An aspartate on a loop of the target, close to a tyrosine on the neighbouring strand, offers a negative charge for an antibody to grip. The target is an Actinomycetes protein of peptidase inhibitor family I36, or possibly one domain of it, and the binder is an antibody Fv. Every structure and outcome here is a computer prediction, with no lab measurement behind it.

Target: MTSRILRVAATAGAAVALTAAGGLTATPASAASCYASGGNLYCGNDYNAGVYKFARFSNPSTGNPEGPIDRLHSTHSYFKCWKNGVRHGGGNTVWYYTYGDVSGAWGYVPASQVHTPTGSDPFPGVNIC

Starting binder: VH: EVQLQQSGAEIVRSGASVKLSCAASGFPSDKPREHWVKQRPEQGLEWIGWILPLLRKTAYAPKFQGKATMTADTSSNTAYLQLSRLTSEDTAVYFCNGITYNINGPMYDYWGQGTTLTVSS VL: DVLMTQTPLSLPVSLGDQASISCRSSQSLLLNPGINMLEWYLQKPGQSPKLLIYKATNRYSGVPDRFSGSGSGTDFTLKISRVEAEDLGVYYCFQRFFPPETFGGGTKLEIK

Here is the predicted structure of the unmutated complex.
């Protein structure tokens, strides 16, 4: 944990908005509800989800692979905004911007690892980065 | 100028609950992630968990789930550790630790002075 | 949980000696190549722990350059090139890559 927190604290937007619960799959993972509040997303996510500096998996100029710069070890997280990036395994181009749990780096998580309801990416009410 | 001031020593009966506090001042614009650490007499350090109130994130070590509850009051910049159903195993010094993470820049790490909890039978 | 094994448990030294403390994790602490989420703390008697090294090799602000950290993946070392009286106490390694975050068992650096 080497991050100095000089960035604006997450908006004080209340987590009062209620949305459908997270995924109800054969496993109970990510059962927590997703909701938007104050333009931000609060939603379940995969354990150990990769947080990337850019919404991509490789440097487009060099072709070199790029790995995550942080990870989510919490399974319900705050996502500040979304943007389009490279298509990921979830079949869309939506990536959510969040605070990494290991080193405090801000970065992008592919929507495939965020437990938004099927077909709801980008999640309604979440700001575009 | 950053200070973490912990509440004073507590003597509490077995079976009761206690709430320890850690008041922060002098931090930069964002509040740090607050960790809690336990140290039994003549023992090593045990991580309890962390809380990041503004992002509504917490993490607990499995040993402390159901035993410890971390909360925070952002208006007073104070973090709290509540311990329930106290036993002699809970007799320890409890530290709060505020840390500002920056993977590529300066890191700030601050510790409270510790609060001694004694659980009497 | 990630087990953090420190050796030795007790390290008696004379002032001016070099000291070396080992920490082994049960799982790799690499977040990315070159970034190991391993920290070293010193706790002097009656005091709170103080950060010495973060990301395995980076000295925290104000830490003398006689302290150095090395290692990667699962094997890490803290070295003190010339032990001074103010260095005595218990040293802990700490991983913050896998919850629950875990401390090593500690190494007591003491005068023989």
């Amino acid at each position: 944990m080497t991050s100095r927190i000089l960035r604006v604290a997450a908006t004080a937007g209340a987590a009062v908005a209620l949305t459908a619960a997270g995924g109800l799959t054969a496993t109970p993972a990510s059962a927590a509800s997703c909701y938007a509040s104050g333009g931000n997303l609060y939603c379940g996510n995969d354990y150990n989800a990769g947080v990337y500096k850019f919404a991509r998996f490789s440097n487009p100029s060099t072709g070199n692979p790029e790995g995550p710069i942080d990870r989510l070890h919490s399974t319900h997280s705050y996502f500040k905004c979304w943007k389009n990036g490279v298509r990921h395994g979830g079949g869309n181009t939506v990536w959510y911007y969040t605070y990494g749990d290991v080193s405090g780096a801000w970065g992008y998580v592919p929507a495939s690892q965020v437990h938004t309801p099927t077909g709801s990416d980008p999640f309604p009410g979440v700001n575009i980065c | 100028e950053v200070q973490l001031q912990q509440s004073g020593a507590e003597i509490v009966r077995s079976g009761a609950s206690v709430k320890l506090s850690c008041a922060a001042s002098g931090f930069p614009s964002d509040k740090p992630r607050e960790h809690w650490v336990k140290q039994r007499p003549e023992q090593g350090l045990e991580w309890i968990g962390w809380i990041l109130p503004l992002l509504r994130k917490t993490a607990y070590a499995p040993k402390f789930q159901g035993k410890a509850t971390m909360t925070a009051d952002t208006s007073s910049n104070t973090a709290y550790l509540q311990l329930s159903r106290l036993t002699s195993e809970d007799t320890a010094v409890y530290f709060c630790n505020g840390i500002t993470y920056n993977i590529n820049g300066p890191m700030y790490d601050y510790w409270g002075q510790g609060t001694t909890l004694t659980v009497s039978s | 949980d990630v087990l953090m094994t420190q050796t030795p448990l007790s390290l008696p030294v004379s002032l001016g000696d070099q000291a070396s403390i080992s920490c082994r994790s049960s799982q790799s602490l690499l977040l990315n190549p070159g970034i190991n989420m391993l920290e070293w703390y010193l706790q002097k008697p009656g005091q709170s722990p103080k950060l010495l090294i973060y990301k395995a090799t980076n000295r925290y602000s104000g830490v003398p350059d006689r302290f150095s950290g090395s290692g990667s993946g699962t094997d890490f070392t803290l070295k003190i090139s010339r032990v001074e009286a103010e260095d005595l106490g218990v040293y802990y390694c700490f991983q913050r890559f896998f919850p629950p975050e875990t401390f090593g068992g500690g190494t007591k650096l003491e005068i023989k």

Numbering runs sequentially along each chain, and binder residues are marked VH or VL. The aspartate is target D101, initially met by VH R33, W50 and K57. Each candidate is built on and compared with the reference, the best design so far.

## Candidate 1: VH 57 and 101

Q: In CDR-H2, VH K57 forms a salt bridge with target D101, hydrogen-bonds to the Y99 backbone and touches S77. In CDR-H3, VH Y101 rests on target S103. True or false: VH K57→R with Y101→W strengthens predicted binding.

A: False; predicted binding gets weaker, and no reliable pose emerges. Both side chains grow, so crowding is possible, but neither can be singled out.

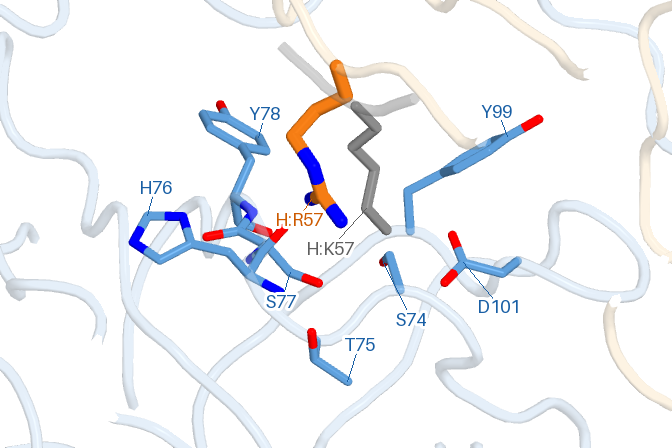
VH K57→R, overlaid on the reference pose near target S77, Y99 and D101, with the old side chain gray, the new one orange and the target blue. Each close-up shows one of several predicted models, with close polar atoms joined by dashes; the text counts only contacts that most of the models share.

## Candidate 2: VH 30 and VL 31

Q: VH D30 in CDR-H1 has no consistent target contact, while VL L31 in CDR-L1 lies against target I69, D70 and R71. Quick sanity check on VH D30→L with VL L31→R: predicted gain, loss, or wash?

A: Loss, with the binder's placement uncertain. Trading a compact hydrophobe for a positive charge near target R71 may be the trouble.

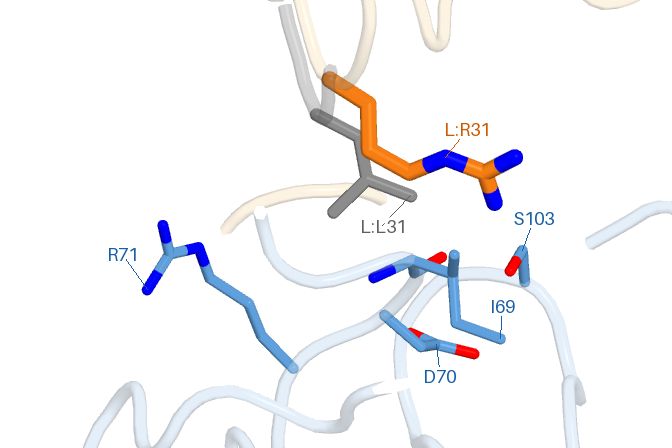
VL L31→R, overlaid on the reference pose near target I69, D70 and R71.

## Candidate 3: VH 99 and 101

Q: In CDR-H3, VH I99 makes no lasting contact and VH Y101 touches target S103. How's predicted binding affected by VH I99→V with Y101→Q?

A: Negatively, and the pose is again unresolved. Glutamine gives up a flat ring, while the smaller valine might alter the loop's support.

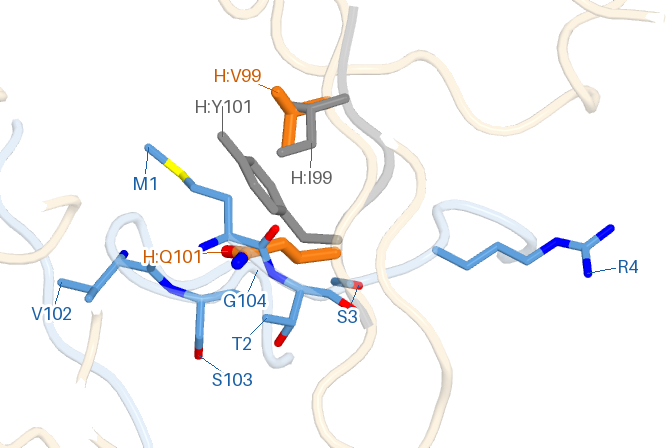
VH I99→V and Y101→Q, overlaid on the reference pose near target V102, S103 and G104.

## Candidate 4: VH 107 and VL 99

Q: VH M107 in CDR-H3 has no regular contact, and VL P99 in CDR-L3 leans on target H73. Does VH M107→L with VL P99→V cost us anything in predicted binding?

A: No, it gains, and becomes the reference. Neither new residue holds a contact, but the binder shifts: VH R33 hydrogen-bonds to the target V102 backbone, and VL L31 reaches V102 too. The benefit looks indirect, perhaps from removing proline's constraint on the loop.

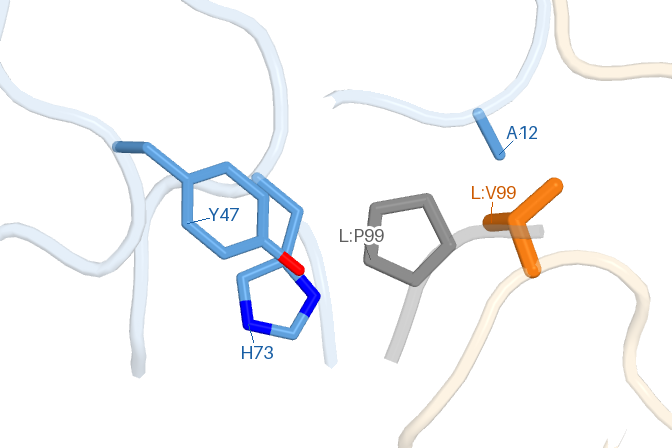
VL P99→V near target Y47 and H73.

## Candidate 5: VH 55 and VL 31

Q: VH L55 in CDR-H2 sits against target Y78 and Y99. VL L31 touches target I69, D70, R71 and V102, with its backbone hydrogen-bonded to R71. True or false: VH L55→W with VL L31→K improves modelled binding.

A: False; it falls sharply, leaving no trustworthy pose. A positive charge at VL 31 has now featured in both losses involving that position, though tryptophan's bulk could also be responsible.

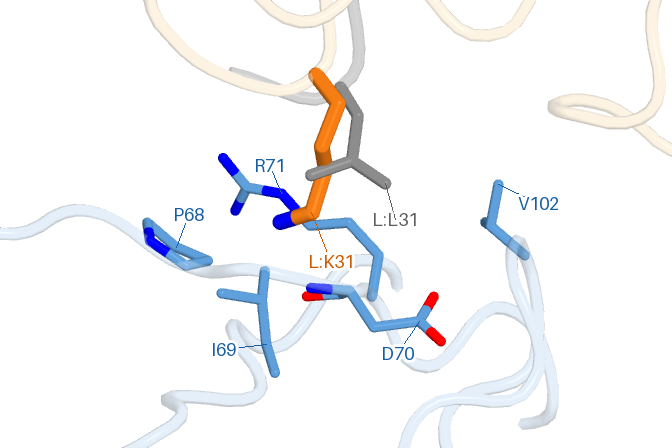
VL L31→K, overlaid on the reference pose near target I69, R71 and V102.

## Candidate 6: VH 101 and 103

Q: VH Y101 contacts target S103, and its CDR-H3 neighbour VH I103 contacts target I69. Is VH Y101→F with I103→R a predicted gain, loss, or wash?

A: Gain, and both carry forward. VH F101 covers target S103 and G104, while VH R103 only grazes S103. The pose moves, bringing VH W50 against target D101 and VH R56 to target Y35 and Y42, although some contacts go, including VH R33's bond to V102. A ring of about tyrosine's size may suit this surface better than tryptophan or glutamine, but the pair shares the credit.

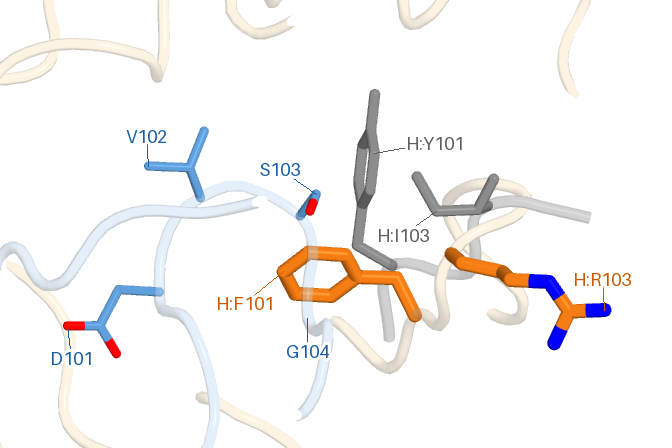
VH Y101→F and I103→R near target S103 and G104, with the old binder overlaid on the new pose.

## Candidate 7: VH 50 and VL 32

Q: VH W50 in CDR-H2 lies against target D101, and VL N32 in CDR-L1 hydrogen-bonds to the target I69 backbone. What happens to computed binding with VH W50→H and VL N32→V?

A: It drops steeply. VH H50 loses the contact, VL V32 merely brushes target P68, and in the shifted pose VH K57 trades its bond to Y99 for bonds to S74 and S77. Histidine may be too small to replace tryptophan, and valine's side chain cannot hydrogen-bond.

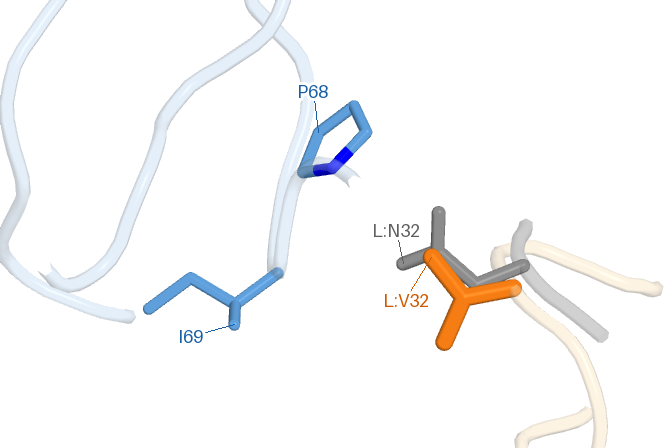
VL N32→V near target P68 and I69, with the old binder overlaid on the new pose.

## Candidate 8: VH 55 and 58

Q: VH L55 touches target Y78 and Y99, and the backbone of VH T58, also in CDR-H2, hydrogen-bonds to target S74. Is there a predicted cost to VH L55→H with T58→I?

A: No, binding is expected to improve, making this the reference. VH H55 keeps both tyrosines and adds target W106, while VH I58 only skims S74. VH R103 gains a backbone-to-backbone hydrogen bond with target G104, and VL F97 leaves V102. A small ring plausibly fits this aromatic cluster, though histidine is not tested alone.

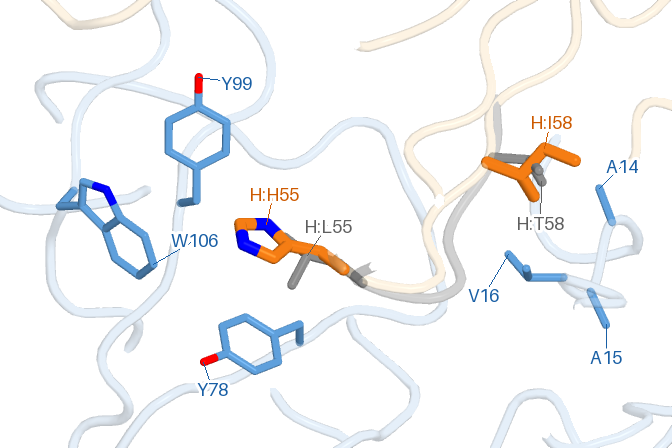
VH L55→H and T58→I near target V16, Y78, Y99 and W106, with the old binder overlaid on the new pose.

## Candidate 9: VH 56 and VL 96

Q: VH R56 in CDR-H2 hydrogen-bonds to target Y35 and rests on Y42. VL R96 in CDR-L3 lightly touches target H73 and V102. True or false: VH R56→F with VL R96→H tightens predicted binding.

A: False; it is much weaker. VH F56 meets target L24 and Y42 but cannot make the Y35 bond, and VL H96 stays marginal. The binder shifts and VH R103 loses target G104 and A105. Hydrophobic contact apparently does not make up for these polar losses.

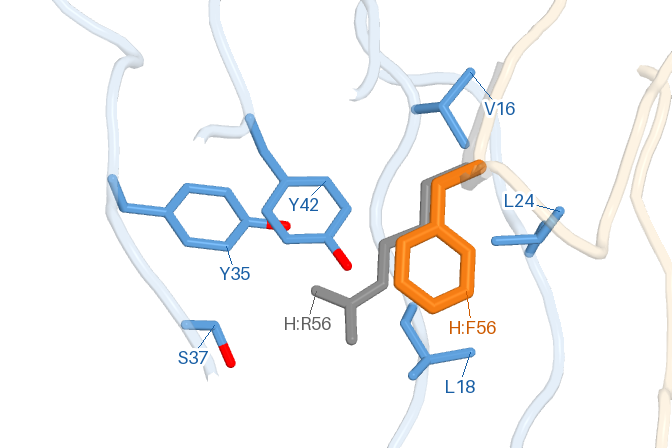
VH R56→F near target L24, Y35 and Y42.

## Candidate 10: VH 51 and 53

Q: Neither VH I51 nor VH P53, both in CDR-H2, consistently touches the target. Quick check on VH I51→G with P53→F: modelled gain, loss, or wash?

A: A large loss. The new residues make no stable contact either, and VL F97 even regains target V102, so contacts don't explain it. The original pair may hold the loop in shape.

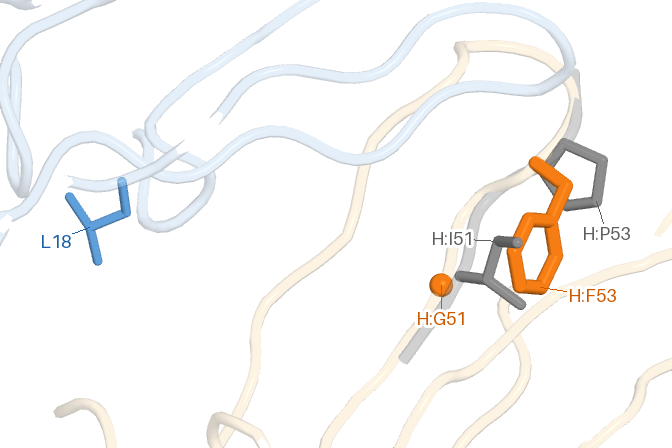
VH I51→G and P53→F near target L18.

## Candidate 11: VH 50 and 56

Q: VH W50 contacts target D101, while VH R56 engages target Y35 and Y42. How does predicted binding respond to VH W50→E with R56→K?

A: It weakens greatly, with no dependable pose. Glutamate would probably repel target D101, and lysine lacks arginine's flat, hydrogen-bonding tip. Either could matter.

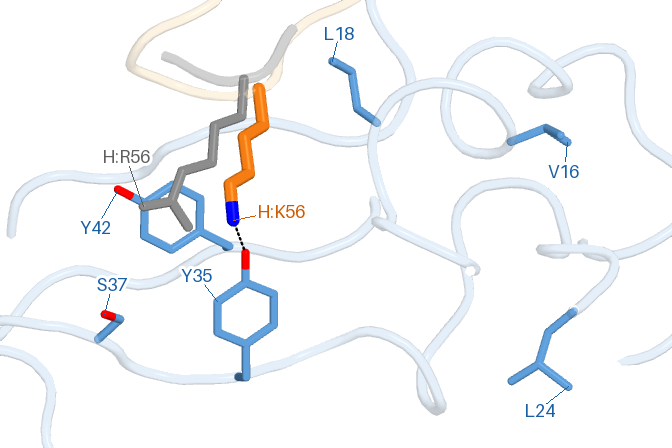
VH R56→K near target Y35, S37 and Y42.

## Candidate 12: VH 52

Q: VH L52 in CDR-H2 sits against target Y99. Does VH L52→I cost any predicted binding?

A: Yes, a great deal. Isoleucine makes only glancing contact with target Y99 and D101. As the pose shifts, VH R33 loses its salt bridge to D101 and VH R103 its bond to G104. This substitution acts alone and preserves size, so branching closer to the backbone likely spoils the fit.

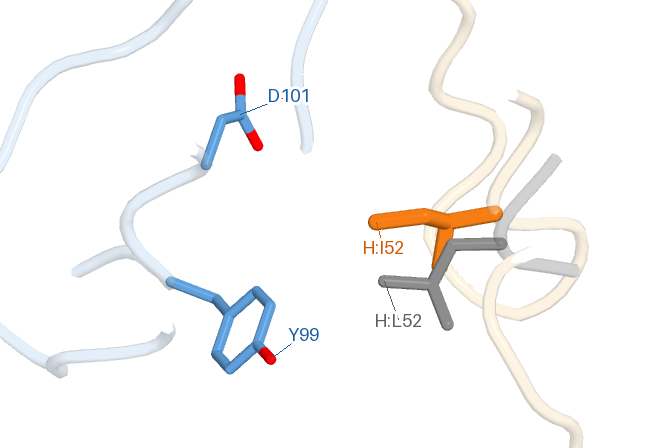
VH L52→I near target Y99 and D101.

## Candidate 13: VH 33 and VL 97

Q: VH R33 in CDR-H1 forms a salt bridge with target D101, and the backbone of VL F97 in CDR-L3 hydrogen-bonds to target H73. True or false: VH R33→G with VL F97→N strengthens computed binding.

A: False; it is far weaker. VL N97 keeps the H73 bond, but VH G33 loses D101, and the shifted CDR-H3 loses its bonds to target Y99 and G104. The missing salt bridge is the likelier cause.

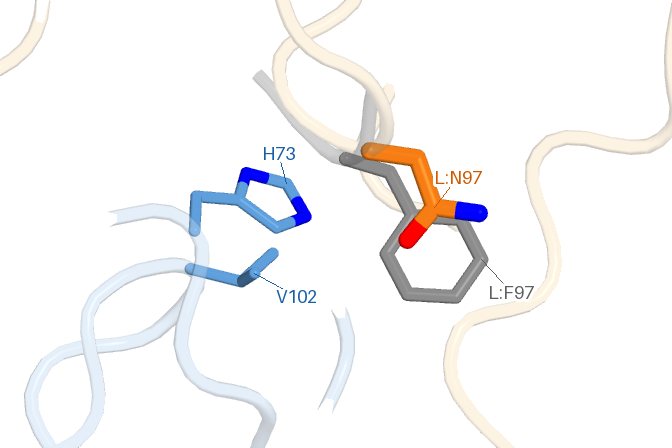
VL F97→N near target H73 and V102.

## Candidate 14: VL 32

Q: In the current reference, VL N32 hydrogen-bonds to the target P68 backbone. VL N32→Y: predicted gain, loss, or wash?

A: Wash, so the reference stays. Tyrosine rests against target I69, perhaps offsetting the lost bond. That bond therefore looks replaceable, which points suspicion in candidate 7 toward VH W50→H without settling it.

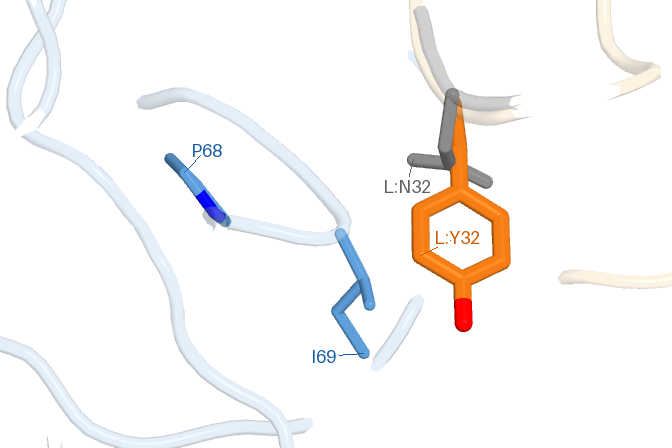
VL N32→Y near target P68 and I69.

## Candidate 15: VL 97

Q: VL F97 holds target H73 through a backbone hydrogen bond. How's predicted binding affected by VL F97→V?

A: Positively, and the substitution is kept. The same bond persists, as it does with asparagine, so the ring seems unnecessary. The contact at this position doesn't explain the gain.

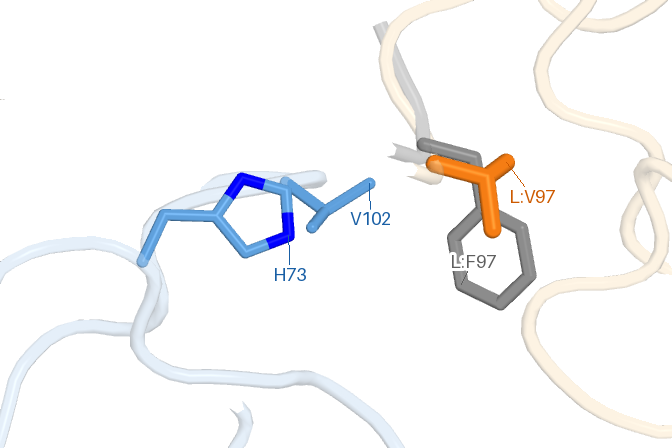
VL F97→V near target H73 and V102.

## What this target wants

Candidate 15 is the best overall, with a confidently modelled interface and far better predicted binding than the start. It carries VH L55→H, T58→I, Y101→F, I103→R and M107→L, plus VL F97→V and P99→V.

Final binder: VH: EVQLQQSGAEIVRSGASVKLSCAASGFPSDKPREHWVKQRPEQGLEWIGWILPLHRKIAYAPKFQGKATMTADTSSNTAYLQLSRLTSEDTAVYFCNGITFNRNGPLYDYWGQGTTLTVSS VL: DVLMTQTPLSLPVSLGDQASISCRSSQSLLLNPGINMLEWYLQKPGQSPKLLIYKATNRYSGVPDRFSGSGSGTDFTLKISRVEAEDLGVYYCFQRVFVPETFGGGTKLEIK

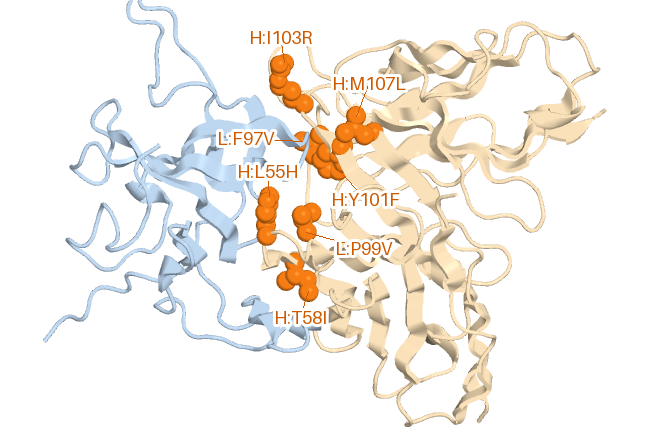
The final complex, with the target pale blue, the binder pale orange and side chains that differ from the start as orange spheres.

The predictions favor surrounding target D101 with positive charges at VH 33 and 57 and tryptophan at VH 50. The target's aromatic patch takes leucine at VH 52 against Y99, histidine at VH 55 against Y78, Y99 and W106, and arginine at VH 56 against Y35 and Y42. VH F101 and R103 follow target S103 to A105, helped by backbone hydrogen bonds. In the final model, VH I51, P53 and nearby framework also meet target L24.

On the light chain, the models favor leucine at VL 31 beside target I69 and V102, and valines at VL 97 and 99 near H73. VL 32 accepts asparagine or tyrosine.

The clearest thing to avoid is isoleucine at VH 52. Paired substitutions also warn, less decisively, against removing VH R33, W50 or R56, putting a positive charge at VL 31, placing tryptophan at VH 55 or 101, and replacing the VH I51 and P53 pair.